# Fitting an antibody Fv to a taro lectin

A tyrosine on one strand of the target is the landmark of this site, with side chains from both antibody chains gathered around it in the starting model. Nearby lie a small patch of strand residues and several loops bearing aspartates. The target is the bulb-type lectin domain of mannose-specific lectin 1 from Colocasia esculenta, and the binder is an antibody Fv.

Target sequence: TNYLLSGQTLETEGHLKNGDFDLVMQDDCNLVLYNGNWQSNTANKGRDCKLTLTDHGELVINNGDGSTVWRSGAQSVKGDYAAVVHPEGRLVVFSPSVFKIDPSVP

Starting Fv: VH: EVQLVQSGAEVKKPGSSVKVSCKASGYTYKNTVISWVRQAPGQGLEWMGEIIIAYGTAYYAQKFQGRVTITADESTSTAYMELSSLRSEDTAVYYCARVSKVLLAFTYWGQGTLVTVSS VL: NFMLTQPHSVSESPGKTVTISCTRSSGSISSSSLQWYQQRPGSAPTTVIYRGSYRPSGVPDRFSGSIDSSSNSASLTISGLKTEDEADYYCQSYDDSVRTFVFGGGTKLTVL

Predicted complex (target, then binder):
């Protein structure tokens, strides 16, 4: 799997992979994009850390107790978002703003 | 931080068994994996086997098949390693270690338990 | 089934650079599971390099790791040697075919 949808959680030891690029939510609480030259620099900042994408497009690392360890900082309007490990080795948060079918709307 | 605390040193006679415990402190998260690694005096590290605590599923190195039993108690986040039919060659420090299955690595180590087998 | 071969011992003077090799006997060496552990006397191992070349938080940048596919080997390089670096060093990989972790035989580093 190369994506995380808003409201979903990447658990400890979970990863998103596209080709050689591997984003890992490590058990030391560091989020590392292998072969993409990026990390959150949160090693040992928490335990049982998990990565969540909010409905405002922000990536957040939470400690197992629920407290925040790290946030991407960029946010936008409430909506449905996807964080994607791009084939070119970037982690990008996309807004799915083009088309939506909502069964709760008559 | 994850901390692994092992039971204390043991002195055993040949032919007996030993059971070493390894308690993981902190949060239990799914698919926690604990390996057992031993080191005889002056020797290198030797992987014995591992267990997925939540499922109780154990995997063993072929050398130890039939002599080692690895178990877990999920409610206490504790893994156990029992080695039977002890011989003097089993004298070693026995370590538990937290495994990252995505990195295929040992990320945290217990303090080690010295097991001495002497007649 | 493969083995990881390390020199039994290496020595070098403080301030100098040492390289410890780890050669895989069959199949291709891969950074996807290639770790280096330091073990000081009386202590549990600790990670100094993982996934071939990454340093855990708190490990000095004078520790580095590399993979040489042509020689099917990994190297741990320690520059600016300090007496506190005197320890045993182990490489480790994973054998998918038999679901087994594999350690090198270990290298005793002496800093004279």

All structures here are computed, and every statement about binding is a prediction drawn from a modelled interface, not a measurement. Binder residues are marked VH or VL and numbered sequentially along each chain, without an antibody numbering scheme.

The landmark is target Y34, which meets VH L103 and VL Y50, R51 and Y54. In CDR-H3, VH V102 rests on target E13, H15 and V24, while VH R98 and T107 engage target D27. From CDR-H1, VH Y27 and Y29 lie against the target's loops. Each trial modifies the incumbent, the best design so far, and is judged against it.

## Trial 1: VH Y29H / VL S30G

The pair VH Y29H / VL S30G is predicted to be tolerated, with no clear gain. In CDR-H1, the tyrosine lies against target T12 and D27. The smaller histidine keeps T12, leaves D27 and hydrogen-bonds through its backbone to target D48, while VH E1 and V2 pick up target R47. VL position 30, in CDR-L1, has no lasting contact as either residue. The gains and losses may simply balance, and the starting design remains the incumbent.

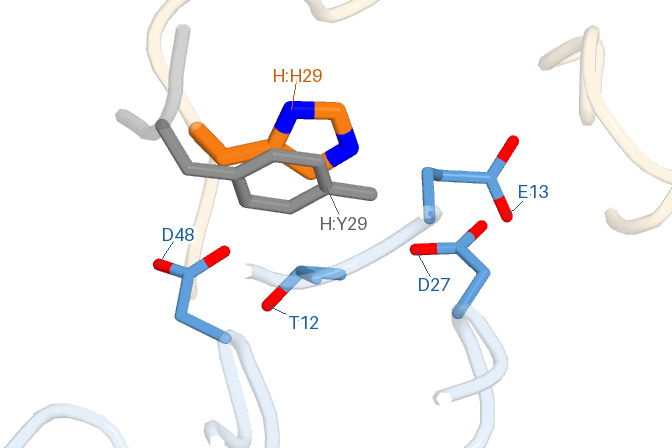
VH Y29H is shown with the old side chain in gray, the new one in orange, and target T12, E13, D27 and D48 in blue. Each close-up shows one of several predicted models, with close polar atoms joined by dashes; only those that persist from model to model count as bonds in the text.

## Trial 2: VH Y29N/V99G

Predicted affinity holds about level with VH Y29N/V99G. Asparagine trades the ring's packing on target T12 and D27 for a hydrogen bond to target D48, and nearby VH Y27 adds hydrogen bonds to target D27 and the D48 backbone. VH position 99, in CDR-H3, has no steady partner before or after. An aromatic ring seems dispensable at VH 29, but neither replacement is kept.

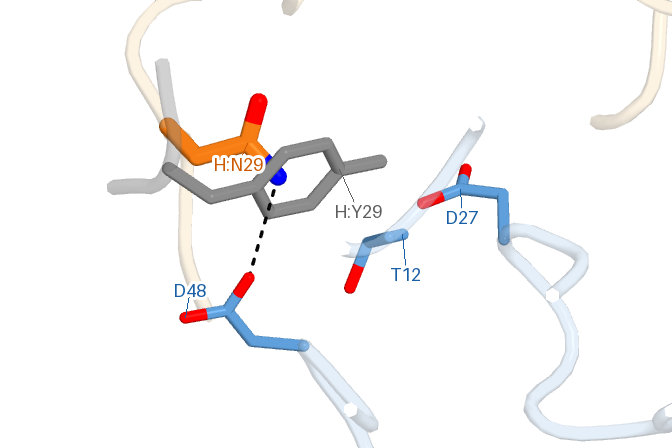
VH Y29N appears with target T12, D27 and D48.

## Trial 3: VH V102L

VH V102L is predicted to weaken binding. Valine sits on the strand patch formed by target E13, H15 and V24. Leucine is also hydrophobic, but it is longer and branches farther from the backbone, so it may fit that surface less well. This is only an inference, because the variant cannot be placed reliably on the target. Valine stays.

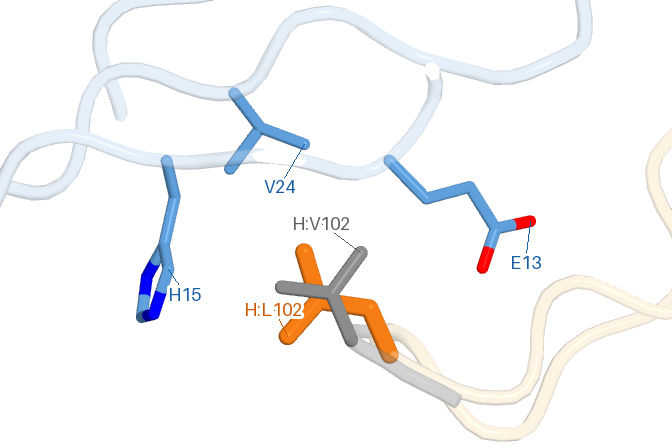
VH V102L is drawn with target E13, H15 and V24.

## Trial 4: VH I53P/V102Y

Together, VH I53P/V102Y are expected to reduce affinity. Tyrosine puts a large ring where valine meets the strand patch. The isoleucine in CDR-H2 has no persistent target contact, although proline could alter that loop's shape. The modelled pose is too uncertain to yield new contacts, and the two effects cannot be separated. Both replacements are dropped.

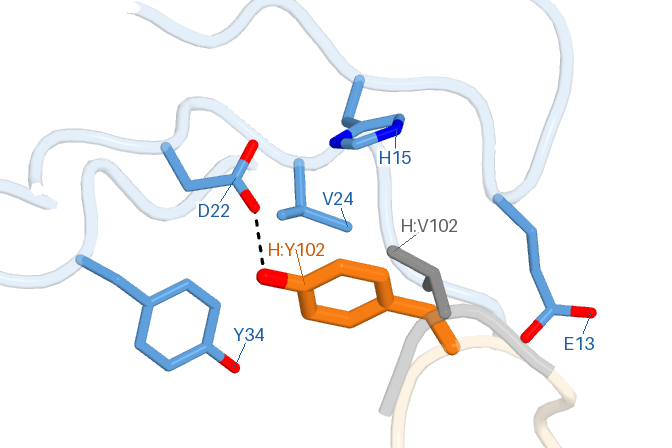
VH V102Y is shown with target E13, H15, D22, V24 and Y34.

## Trial 5: VH V99Q / VL S33D

VH V99Q / VL S33D leaves predicted binding essentially unchanged. Glutamine just grazes target D27, where valine had no steady contact, and VL position 33 in CDR-L1 remains unengaged. VH Y27 gains contacts with target D27 and D28, without an evident net benefit. The starting design carries on.

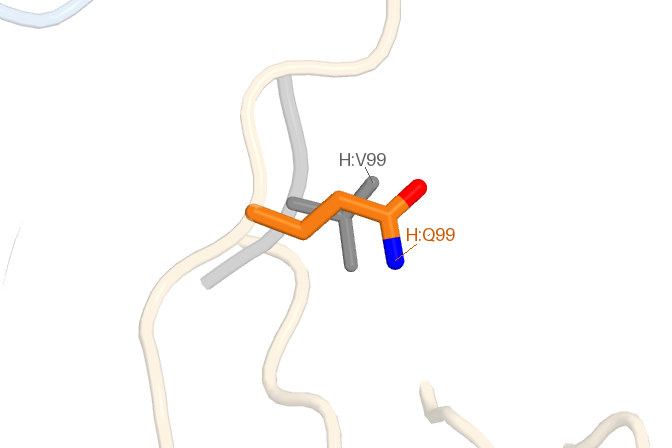
VH V99Q is shown with no target residue near enough to be drawn.

## Trial 6: VH S100H/Y108Q

Predicted affinity falls with VH S100H/Y108Q, both in CDR-H3. The serine hydrogen-bonds to target E13, while the tyrosine only brushes target D27, D28 and N44. Histidine may be too bulky to reproduce the serine's bond, or the loop may miss the tyrosine's support. With no dependable pose for the variant, the cause stays open, and the pair is discarded.

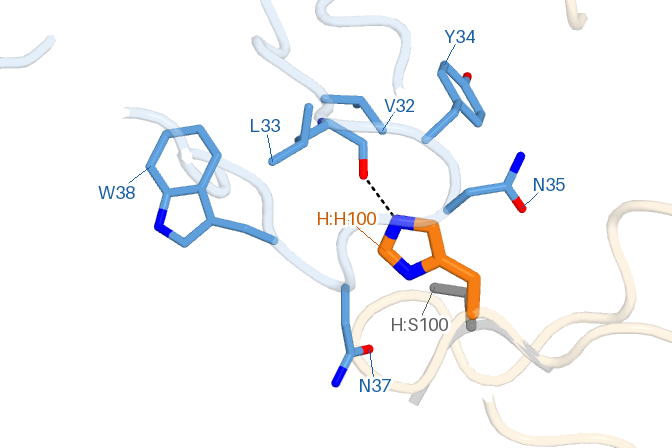
VH S100H is shown with the old binder overlaid on the new pose, alongside target V32, L33, Y34, N35, N37 and W38.

## Trial 7: VH V99Y/K101W

The combination VH V99Y/K101W is predicted to be damaging. The lysine bonds to target E13 through its backbone, which tryptophan could in principle also do, and the valine has no regular target partner. Two large rings might crowd CDR-H3 and displace that backbone, but the model gives no trustworthy placement to check this against. The incumbent is unchanged.

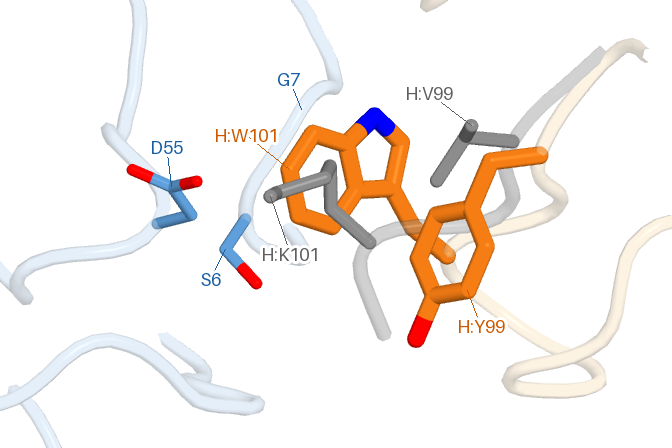
VH V99Y/K101W is drawn with target S6, G7 and D55, with the old binder superposed on the new pose.

## Trial 8: VH V99L/T107R

VH V99L/T107R is predicted to strengthen binding. Near the end of CDR-H3, threonine offers a hydrogen bond to target D27. Arginine forms salt bridges with both target D27 and D28 and lies against D28, its long, positively charged side chain suiting the adjacent carboxylates.

Leucine makes only glancing contact with target E13. Elsewhere, VH R98 gains a bond to the backbone of target D27, and VH L103 reaches target Q26. The contacts point toward arginine as the main contributor, though this trial alone cannot divide the credit. Both replacements enter the new incumbent.

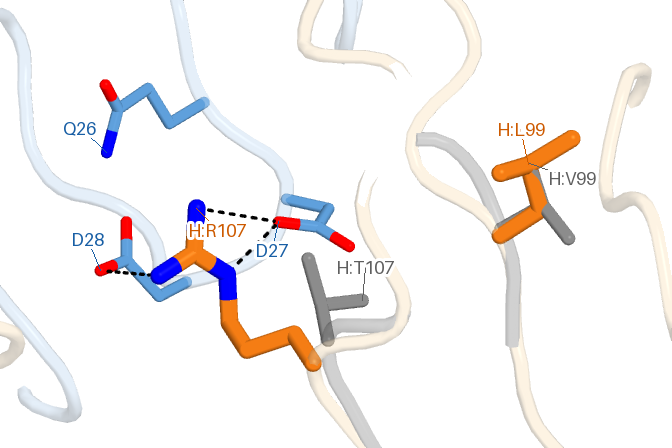
VH V99L/T107R appears with target Q26, D27 and D28.

## Trial 9: VH S100R/R107N

With VH S100R/R107N, predicted affinity falls. The new arginine takes over the salt bridges to target D27 and D28, while asparagine retains just a hydrogen bond to D27. Target E13 loses both the serine's hydrogen bond and the packing of VH V102, and VH L103 leaves target Q26. A new salt bridge from VH K30 to target E11 apparently does not compensate. It seems to matter which position supplies the charge, and the trial 8 design stays.

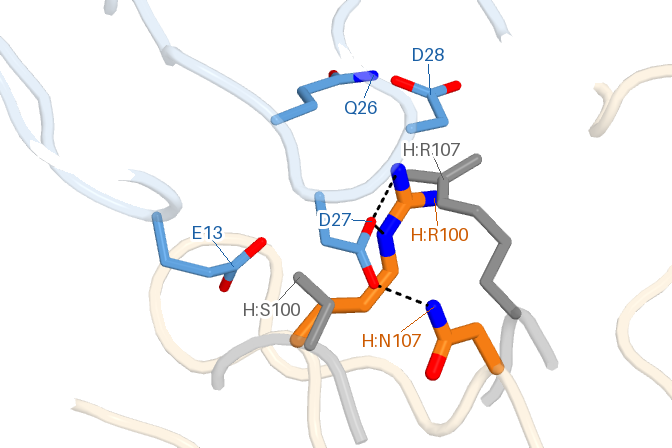
VH S100R/R107N is shown with target E13, Q26, D27 and D28.

## Trial 10: VH Y29H/A105L

VH Y29H/A105L is expected to enhance affinity. In the incumbent, the tyrosine spreads across target T12, E13, D27 and D48, whereas histidine keeps to T12 and D48. VH position 105, in CDR-H3, makes no sustained target contact as alanine or leucine. VH R107 now rests against target D27 as well, while VH R98 loses its bonds to that residue.

These contacts do not readily explain the gain. Histidine was part of a neutral pair in trial 1, so the benefit could come from leucine shaping the loop, from the changed background, or from both. The two replacements are carried forward together.

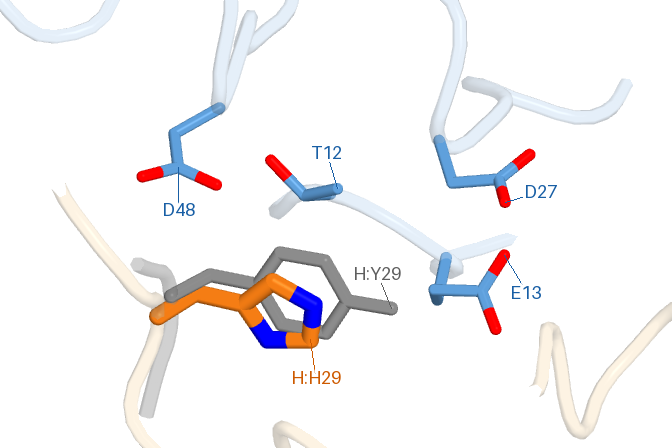
VH Y29H is drawn with target T12, E13, D27 and D48.

## Trial 11: VH R107N

On its own, VH R107N is predicted to be damaging. Packing and salt bridges with target D27 and D28 give way to a hydrogen bond with D27. VH R98 recovers its salt bridge to target D27, and VH E1 and Y27 settle against target R47, without making up the difference. This trial isolates the arginine and suggests that its charge and reach matter here. It is retained.

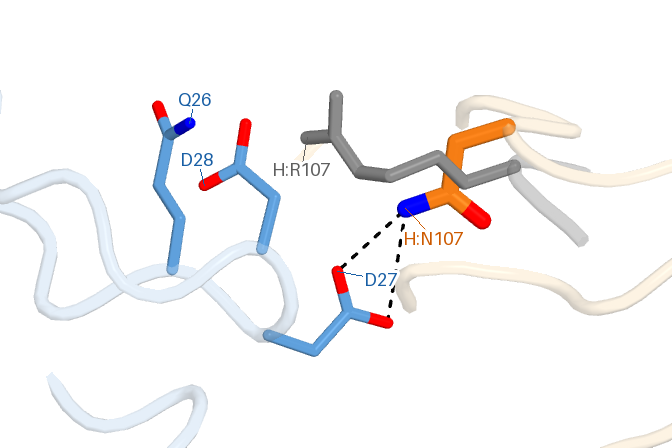
VH R107N appears with target Q26, D27 and D28.

## Trial 12: VH V102Y/R107T

Predicted affinity falls steeply with VH V102Y/R107T. Tyrosine keeps the valine's contacts with target H15 and V24 and adds packing and a hydrogen bond at target D22, but it leaves E13. Threonine scarcely reaches target D27 and cannot supply the arginine's salt bridges. VH K101 also loses its backbone bond to target E13, and VH L103 loses target Q26. Disturbing two parts of the CDR-H3 grip at once probably accounts for the size of the drop. Neither replacement is kept.

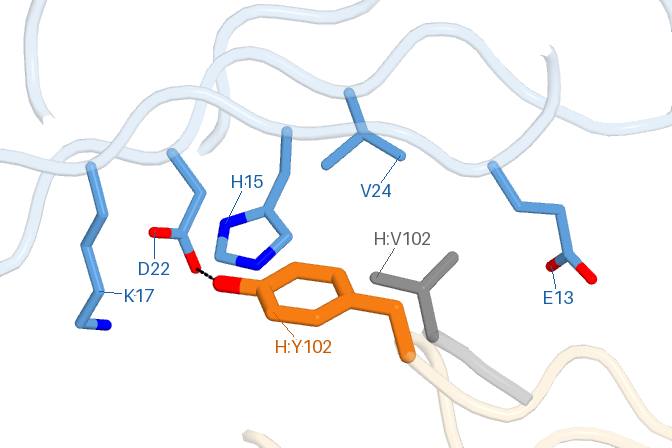
VH V102Y is shown with target E13, H15, K17, D22 and V24.

## Trial 13: VH V102Y

VH V102Y alone is expected to reduce affinity. The ring covers target H15, D22 and V24 and hydrogen-bonds to H15 and D22, but again gives up the valine's packing on E13. VH S100 switches its hydrogen bond from target E13 to D27, and VH H29 loses target T12. The larger residue seems to gain its contacts by shifting its neighbours. The milder loss than in trial 12 also supports a role for VH R107. The trial 10 design remains the incumbent.

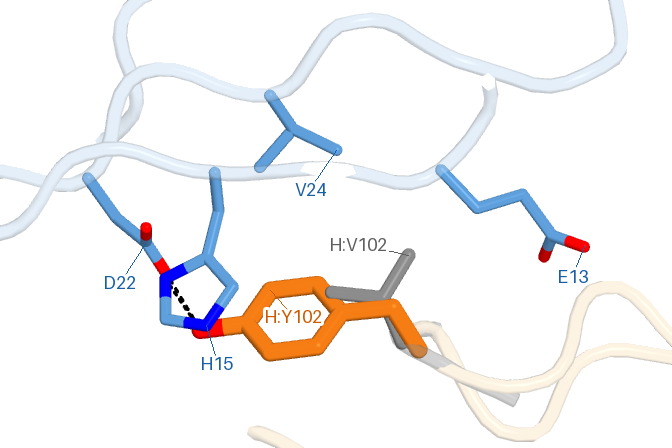
VH V102Y is drawn with target E13, H15, D22 and V24.

## Trial 14: VL S57W

VL S57W is predicted to be slightly advantageous. The CDR-L2 serine only skims target A43 and N44, whereas tryptophan reaches far enough to lie against A43. A little extra nonpolar contact with this loop would fit the modest gain. The replacement is kept.

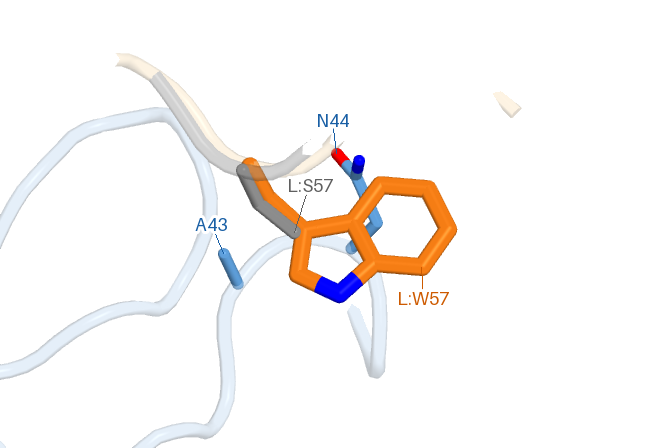
VL S57W appears with target A43 and N44.

## The resulting design

The best design overall is that of trial 14, carrying VH Y29H/V99L/A105L/T107R and VL S57W. It is predicted to bind far more strongly than the starting Fv, with moderate confidence in the modelled interface.

Final Fv: VH: EVQLVQSGAEVKKPGSSVKVSCKASGYTHKNTVISWVRQAPGQGLEWMGEIIIAYGTAYYAQKFQGRVTITADESTSTAYMELSSLRSEDTAVYYCARLSKVLLLFRYWGQGTLVTVSS VL: NFMLTQPHSVSESPGKTVTISCTRSSGSISSSSLQWYQQRPGSAPTTVIYRGSYRPWGVPDRFSGSIDSSSNSASLTISGLKTEDEADYYCQSYDDSVRTFVFGGGTKLTVL

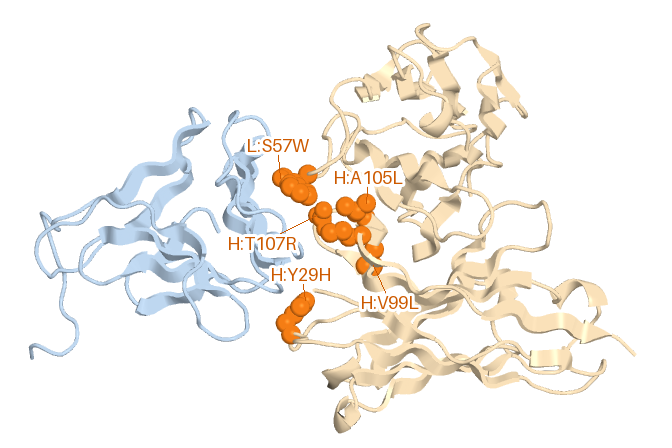
The whole final complex is shown with the target in pale blue, the binder in pale orange, and the side chains that differ from the start as orange spheres.

## What this target wants from a binder

The predictions favor a CDR-H3 that holds both the acidic loop and the strand patch. At VH 107 they favor long, cationic arginine against target D27 and D28. At VH 102 they favor compact valine on target E13, H15 and V24, with VH S100 and the loop backbone hydrogen-bonding to E13. VH L103 and VL Y50, R51 and Y54 still surround target Y34, although no trial tests them.

Other positions allow more freedom. VH 29 accepts smaller polar residues near target D48, VH 99 accepts several nonaromatic ones, and tryptophan at VL 57 adds a little against target A43. Leucines at VH 99 and 105 belong to favorable pairs, but their separate worth is unknown.

The predictions argue against enlarging VH 102 to leucine or tyrosine, putting a short neutral residue at VH 107, or moving its arginine to VH 100. Bulky residues at VH 100 and 101 also deserve caution, although they appear only in paired replacements.